Substitutions in a minibinder against a UspA domain-containing protein

A phenylalanine, the only one in the binding site, sits beside a leucine on a loop of our target, a UspA domain-containing protein. Nearby runs a strand whose backbone is available for pairing. All structures and outcomes here are a model's predictions, plausible but untested by experiment.

Target sequence: MAQRYRGMVRILLALDDELAQARAQTNAIADIVAVTDTAEVHVLHVFGDNPEGASVHQIEAVREASDRLTELGVEVNLLEGSGNPGDGILRYAEEYDVDQICVGGRKRSPTGKALFGSVTQDVILGTHRPVLVCGSAADGG

Starting binder, 70 residues: PRLTIIIIYDPDEDKGLTEEELEEIFRENLREVEESLGDVRVIFVPDSEPGRRIVAKFLAGIIEARRRRR

Predicted complex (target, then binder):
Amino acid sequence: MAQRYRGMVRILLALDDELAQARAQTNAIADIVAVTDTAEVHVLHVFGDNPEGASVHQIEAVREASDRLTELGVEVNLLEGSGNPGDGILRYAEEYDVDQICVGGRKRSPTGKALFGSVTQDVILGTHRPVLVCGSAADGG
Amino acid sequence: PRLTIIIIYDPDEDKGLTEEELEEIFRENLREVEESLGDVRVIFVPDSEPGRRIVAKFLAGIIEARRRRR
Repeated sequence: MAQRYRGMVRILLALDDELAQARAQTNAIADIVAVTDTAEVHVLHVFGDNPEGASVHQIEAVREASDRLTELGVEVNLLEGSGNPGDGILRYAEEYDVDQICVGGRKRSPTGKALFGSVTQDVILGTHRPVLVCGSAADGG
Repeated sequence: PRLTIIIIYDPDEDKGLTEEELEEIFRENLREVEESLGDVRVIFVPDSEPGRRIVAKFLAGIIEARRRRR
């Protein structure tokens, strides 16, 4: 029998608009929520400059993640920000007192080059909350 | 630990490297973080169904432990 976490788990799921990365992150989150009694997932997208009429609901990666998690019975809240993604992630994590932050942006590095984008590194350096870092299965090489 | 970082990696992505070599590369990229923060736990898990289930159970335990301390 799988062991279940019996409290509510609050997760900040930070997505860009890259579908492959978002799917990898959502797979990991889906497995976490499968072993919890109750989960609340805040799906965050931080727009760059000037998102003319854009809404987080229009990001395909966000819609796909939201639909999948909702089908699993998870409470999903969509959040948007603008400007520096690392700052937005850290601010929302504090505001909602999340239990875990999930970020993507892992880069291929077969020879010891950087494995994280600057956003992921900023988040790691700025939080004490558990950080899950994952990338797409299609990033490989 | 003050911070737990869990890295899910794709073992097929870096063909020609062993898991140990990949882990060393990840640890080198995190060395500045570990030196700056101290007491950092880094965990590497392959992106597979068994690996993801291990991550889920591990995170649930960490979250429960953090809530008891807050």

At the start, the binder's first strand pairs with target Val131 and Val133. Its first helix covers target Leu115, Phe116, Ile124 and Leu125, while its second reaches target Tyr5, Asp31, Ile32 and Asp99. Each design makes substitutions in the best binder so far, the incumbent, and is compared with it.

1. What happens with isoleucine in place of Val55, in the second helix? Result: predicted binding is reduced. Valine only grazes target Leu132, whereas isoleucine rests against target Ile32, and binder Arg66 shifts its hydrogen bond from the backbone of target His128 to the side chain. The extra bulk may nudge the helix out of position.

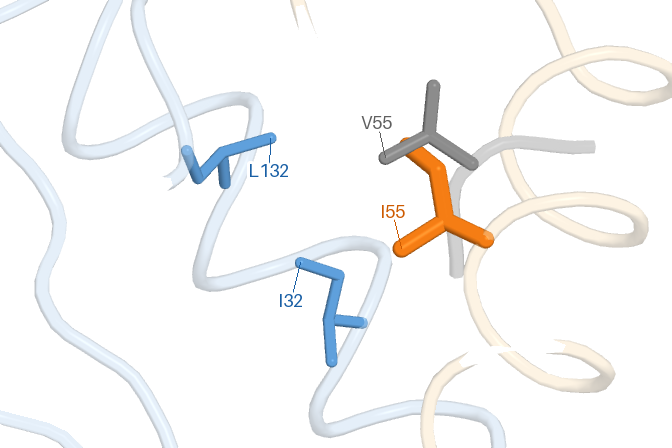
Isoleucine in place of Val55, with the old side chain gray, the new one orange, and target Ile32 and Leu132 blue. These views use one predicted model apiece and draw its polar contacts as dashes; a bond that most other predictions lack is treated as absent in the text.

2. What about valine in place of Thr4, leucine in place of Ile8, aspartate in place of Glu13 and lysine in place of Arg67? Result: predicted binding is improved, and this becomes the incumbent. On the strand, Val4 keeps the pairing with target Val131, and Leu8 adds a backbone hydrogen bond to target Gly135. Loop residue 13 switches its salt bridge from target Arg106 to Arg108. Lys67 keeps the bridge to target Asp99 but gives up a hydrogen bond to target Tyr5. Longer strand pairing may help, though no substitution is isolated.

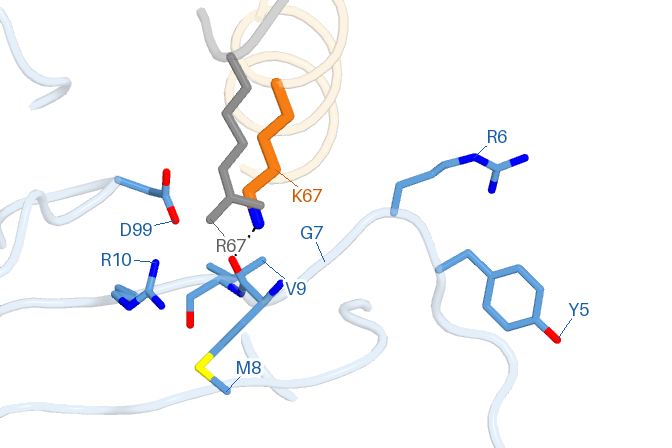
Lysine in place of Arg67, near target Tyr5, Met8, Arg10 and Asp99.

3. Does valine in place of Ile6, midway along that strand, matter? Result: it is expected to help, and is carried forward. Both residues pair with target Val131 and Val133 and touch target Leu132. Valine suits strands, but binder Leu8 and Leu59 lose some packing, so the contacts leave the gain unexplained.

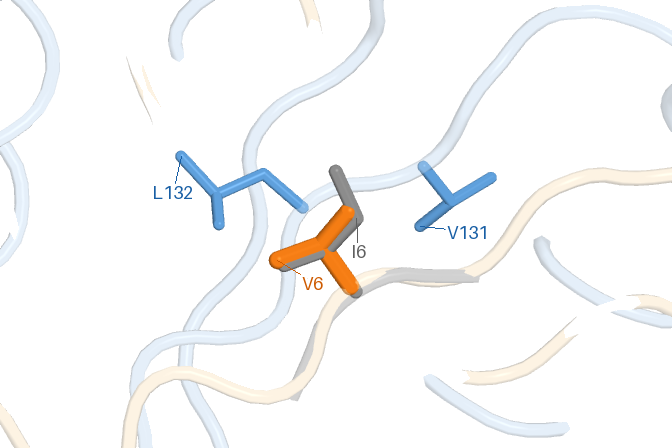
Valine in place of Ile6, beside target Val131 and Leu132.

4. How does the binder fare with arginine in place of Asp13, phenylalanine in place of Leu17, isoleucine in place of Asn29 and valine in place of Glu64? Result: it is far inferior by the score. Position 13 trades contact with target Ala138 for a glancing approach to target Arg108, and Phe17 finds target Gly112. Positions 29 and 64 keep their partners, but packing elsewhere on target Phe116, Thr127 and Val133 is lost. Repulsion between the arginines is one possible cause.

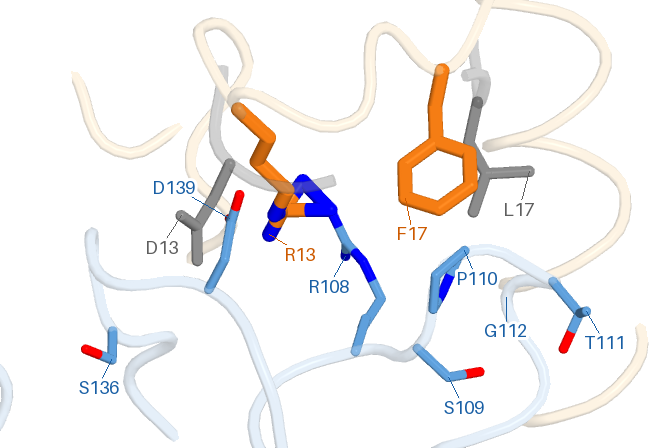
Arginine in place of Asp13 and phenylalanine in place of Leu17, near target Arg108 through Gly112.

5. What follows from leucine in place of Ile5, arginine in place of Glu32 and aspartate in place of Glu49? Result: predicted binding is essentially unchanged, so the incumbent stays. Leu5 keeps target Ile124 and adds target Val131, while binder Asp10 leaves target Ser136. Neither helical position contacts the target steadily, before or after.

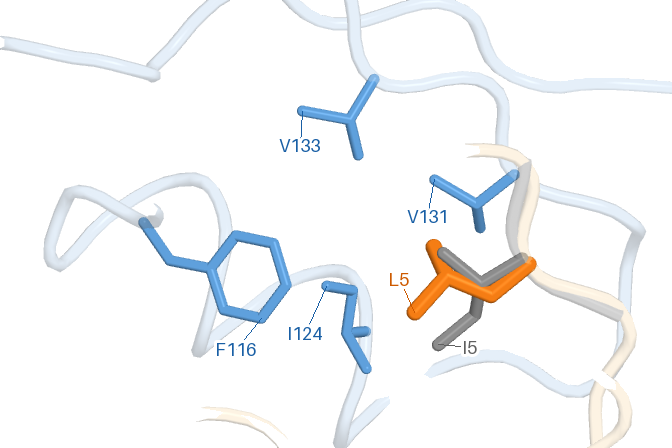
Leucine in place of Ile5, among target Phe116, Ile124, Val131 and Val133.

6. What of glutamate in place of Leu3, valine in place of Leu22, arginine in place of Ile25 and lysine in place of Ala56? Result: predicted binding is greatly reduced. The binder can no longer be placed reliably. In the incumbent, Leu3 lies against target Ile124, Ile25 against target Leu115, and Ala56 against target Ile32. Putting charges on these hydrophobic patches is plausibly costly.

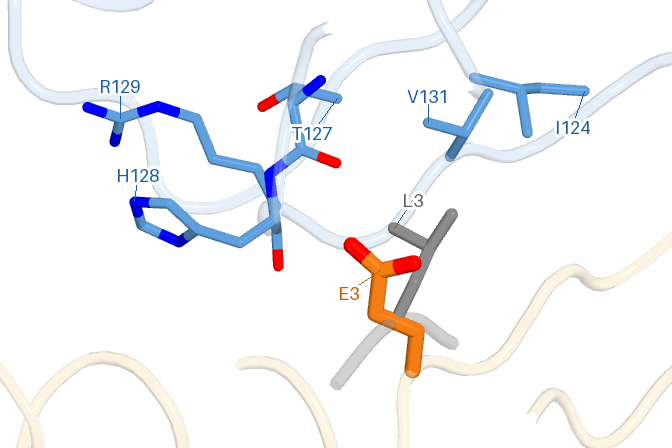
The site of glutamate in place of Leu3, with target Ile124, Thr127 and His128.

7. What does phenylalanine do in place of Arg66, late in the second helix? Result: it is expected to hurt. The ring preserves contact with target Pro130 but cannot donate arginine's hydrogen bond to the backbone of target His128, which probably accounts for the loss.

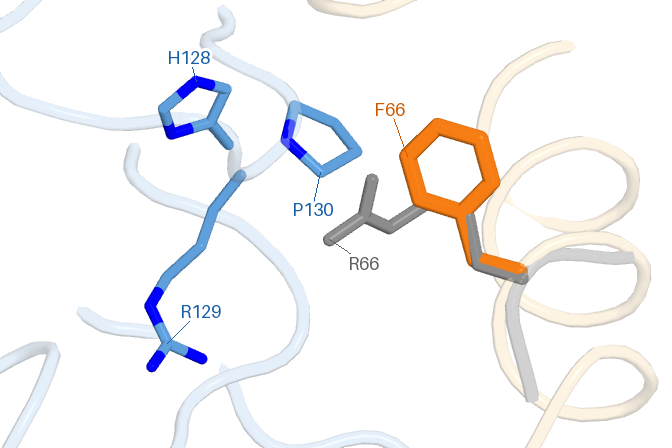
Phenylalanine in place of Arg66, beside target His128, Arg129 and Pro130.

8. And lysine in place of Arg2, arginine in place of Asn29, and valine in place of both Ala56 and Leu59? Result: by the score, this design is far inferior. No dependable complex emerges, leaving only the old contacts as clues. Asn29 meets target Leu115 and Phe116, Ala56 meets target Asp31 and Ile32, and Leu59 meets target Leu132. Changing side-chain size could spoil any of these fits.

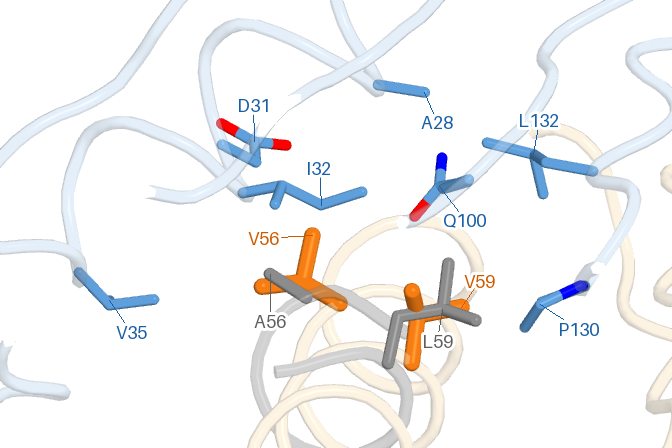
The sites of valine in place of Ala56 and Leu59, with target Asp31, Ile32 and Leu132.

9. What comes of arginine in place of Glu32, phenylalanine in place of Leu37 and arginine in place of Lys57? Result: predicted binding is reduced. Arg32 merely brushes target Gln121, and position 57 still has no steady partner. Phe37 keeps leucine's contact with target Leu125, but binder Leu3 leaves target Ile124, perhaps displaced by the larger ring.

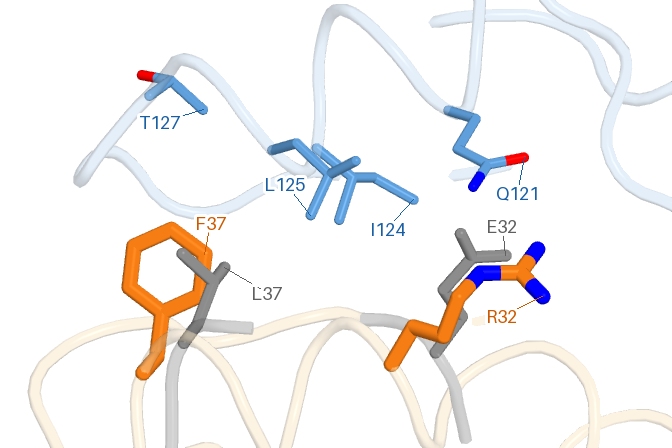
Phenylalanine in place of Leu37 and arginine in place of Glu32, near target Gln121, Ile124 and Leu125.

10. How about glutamate in place of Ser36, in the first helix? Result: predicted binding is about the same, and the substitution is not kept. The longer side chain settles against target Leu125, which serine hardly reaches. Binder Phe26 gains target Arg106 as binder Asp10 loses target Ser136, so the changes may cancel.

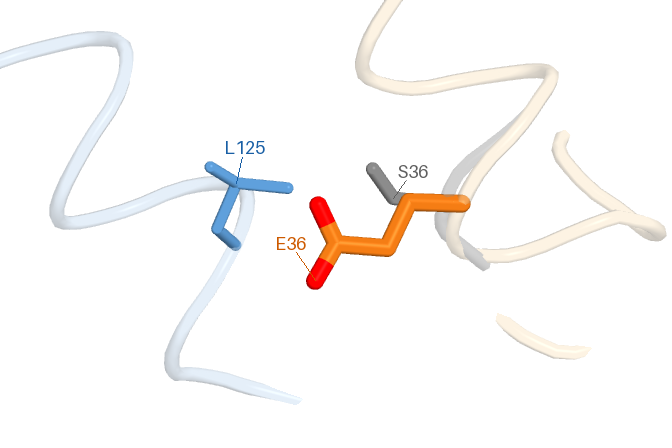
Glutamate in place of Ser36, beside target Leu125.

11. What does phenylalanine in place of Leu37 do alone? Result: the design is inferior by the score. Either side chain lies against target Leu125, and nothing else is gained or lost. The ring may fit less comfortably in this arrangement, but the contacts do not show why.

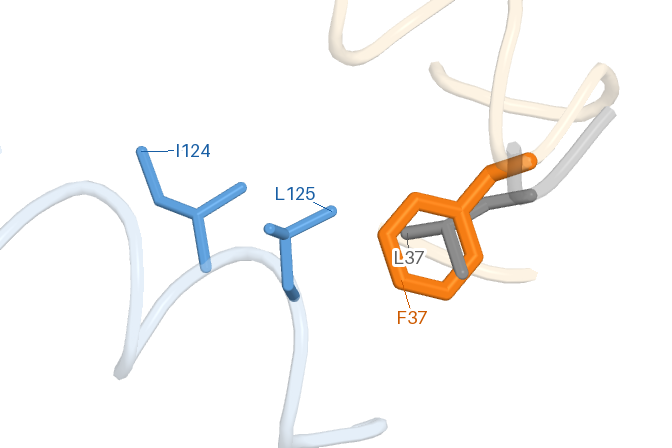
Phenylalanine in place of Leu37, beside target Ile124 and Leu125.

12. What should we expect from phenylalanine in place of Leu8, glutamate in place of Asp13, leucine in place of Glu64 and glutamate in place of Lys67? Result: the combination is expected to hurt badly. The binder's placement becomes uncertain. Lys67 had formed a salt bridge with target Asp99, which glutamate would likely repel, and a ring might crowd the spot where Leu8 meets target Cys134.

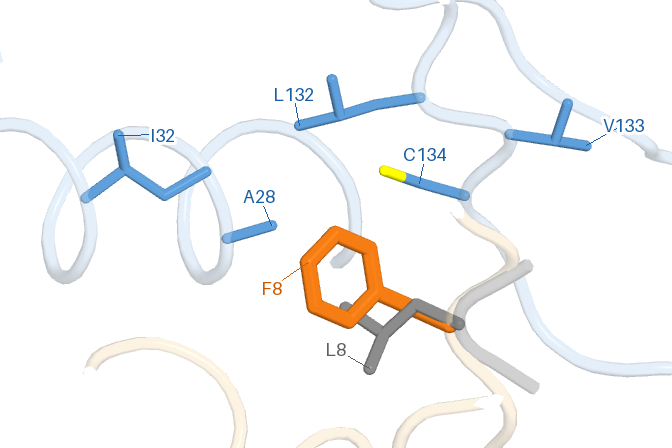
The site of phenylalanine in place of Leu8, with target Leu132, Val133 and Cys134.

13. What if leucine in place of Ile5 accompanies glutamate in place of Ser36? Result: the pair is superior by the score, giving a new incumbent. Leu5 again adds target Val131, and Glu36 reaches target Leu125. Binder Arg2 also gains a hydrogen bond to the backbone of target Thr127, and binder Ile25 meets target Lys113. Each substitution appeared earlier in a neutral design, so small benefits may be adding up.

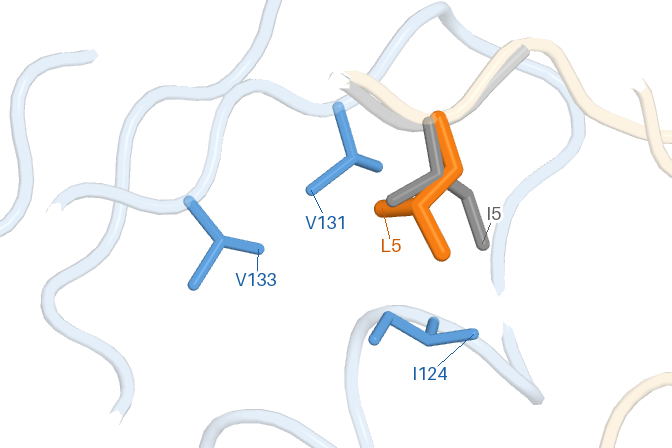
Leucine in place of Ile5, with target Ile124, Val131 and Val133.

14. Where do lysine in place of Leu3, phenylalanine in place of Leu37 and glutamate in place of Pro50 lead? Result: predicted binding is roughly unchanged, and the incumbent stands. The binder shifts on the target. Where Leu3 simply touched target Ile124, lysine hydrogen-bonds to the backbone of target Ile124, Leu125 and Thr127. Phe37 spreads onto target Phe116, Gln121 and Ile124, and position 50 stays out of contact. The lysine may be offsetting a cost from the ring.

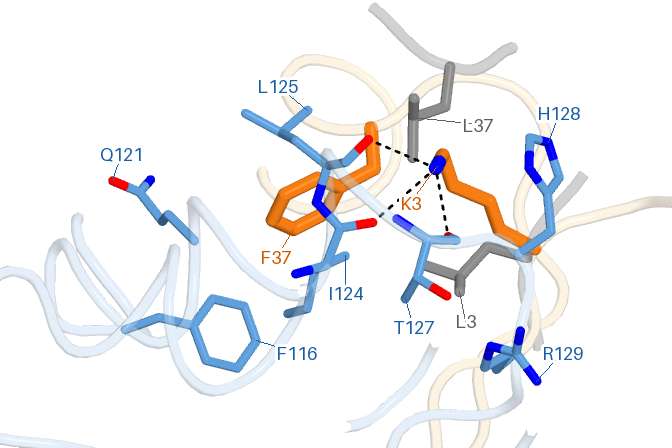
Lysine in place of Leu3 and phenylalanine in place of Leu37, with target Phe116, Ile124, Leu125 and Thr127.

15. What about lysine in place of Leu3 with arginine in place of both Glu32 and Lys57? Result: predicted binding is improved, and all three enter the incumbent. Lys3 again bonds to the backbone of target Ile124, Leu125 and Thr127, at a helix end whose free carbonyls suit a positive charge. Glu32 only skimmed target Gln121, but Arg32 lies against target Phe116 and bonds to its backbone. Arg57 scarcely reaches target Gln3. Lys3 and Arg32 seem the likelier contributors, though neither is tested alone.

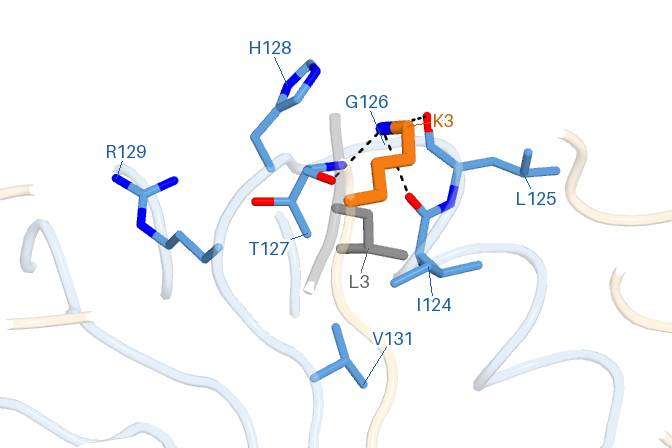
Lysine in place of Leu3, near target Ile124 through Arg129.

16. How does phenylalanine in place of both Leu37 and Arg66 fare now? Result: predicted binding is sharply reduced. No trustworthy arrangement is found. Leu37 had nestled among target Phe116, Gln121 and Ile124, and Arg66 had bonded to the backbone of target His128. Each substitution was unfavorable alone, and their costs probably compound.

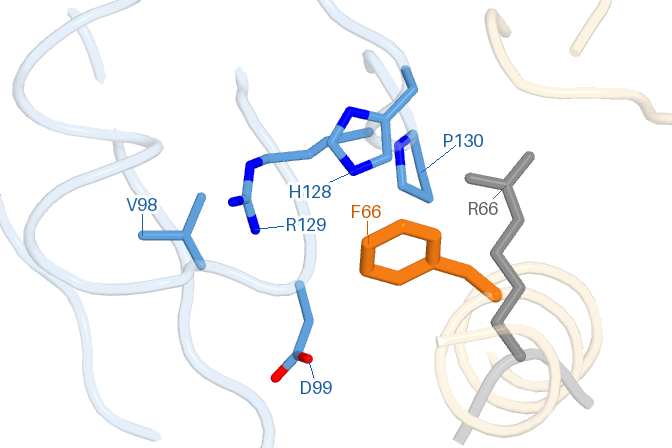
The site of phenylalanine in place of Arg66, with target Asp99, His128 and Pro130.

17. What happens with valine in place of Leu5, phenylalanine in place of Leu8, tryptophan in place of Asp10 and isoleucine in place of Phe26? Result: this design is far inferior by the score. The binder moves, with its Val5 and Ile7 now pairing with target Val131, while position 8 loses its backbone bond to target Val133. Trp10 exchanges a hydrogen bond to target Arg108 for contact with target Pro110, and position 26 lets go of target Leu115. The bulky rings may push the strand out of register.

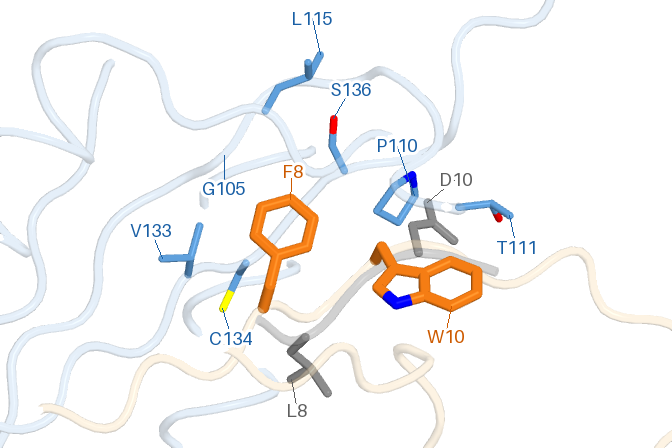
Phenylalanine in place of Leu8 and tryptophan in place of Asp10, near target Pro110, Val133 and Cys134.

The best overall is design 15, which carries the substitutions of designs 2, 3 and 13 along with its own. Its predicted binding is greatly improved over the start, and its interface is modelled with confidence.

Final sequence: PRKVLVILYDPDDDKGLTEEELEEIFRENLRRVEEELGDVRVIFVPDSEPGRRIVARFLAGIIEARKRRR

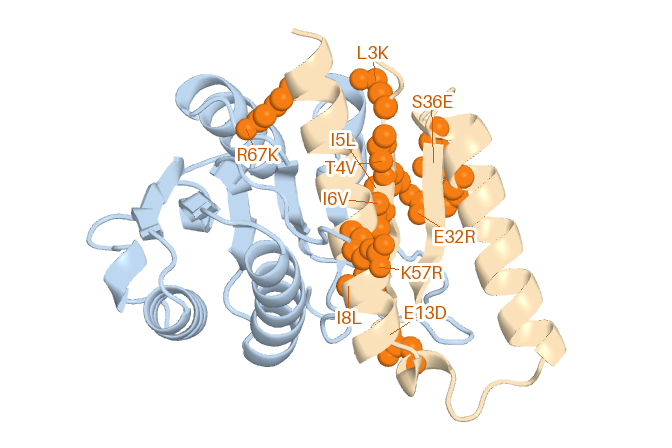
The final complex, with the target pale blue, the binder pale orange, and side chains that differ from the start as orange spheres.

What, then, does this target want? The predictions favor a binder strand whose positions 4, 6 and 8 pair with target Val131 and Val133, carrying modest aliphatic side chains: Val4, Leu5, Val6 and Leu8. Of all the retained substitutions, only Val6 shows a predicted gain alone. They also favor binder Lys3 at the end of the target helix, with binder Phe26, Asn29, Arg32, Glu36 and Leu37 covering target Leu115, Phe116, Gln121 and Ile124. Acidic binder residues 13 and 14 complement target Arg108. In the second helix, the favored pattern keeps Ala56 small and Leu59 hydrophobic, sets Arg52 and Lys67 against target Asp31 and Asp99, and lets Arg66 bond to the backbone of target His128.

The predictions argue most directly against isoleucine at binder position 55 and phenylalanine at 37 or 66. Less certainly, because these substitutions came in groups, they disfavor a ring at 8, larger residues at 56, and reversed charges at 13 or 67.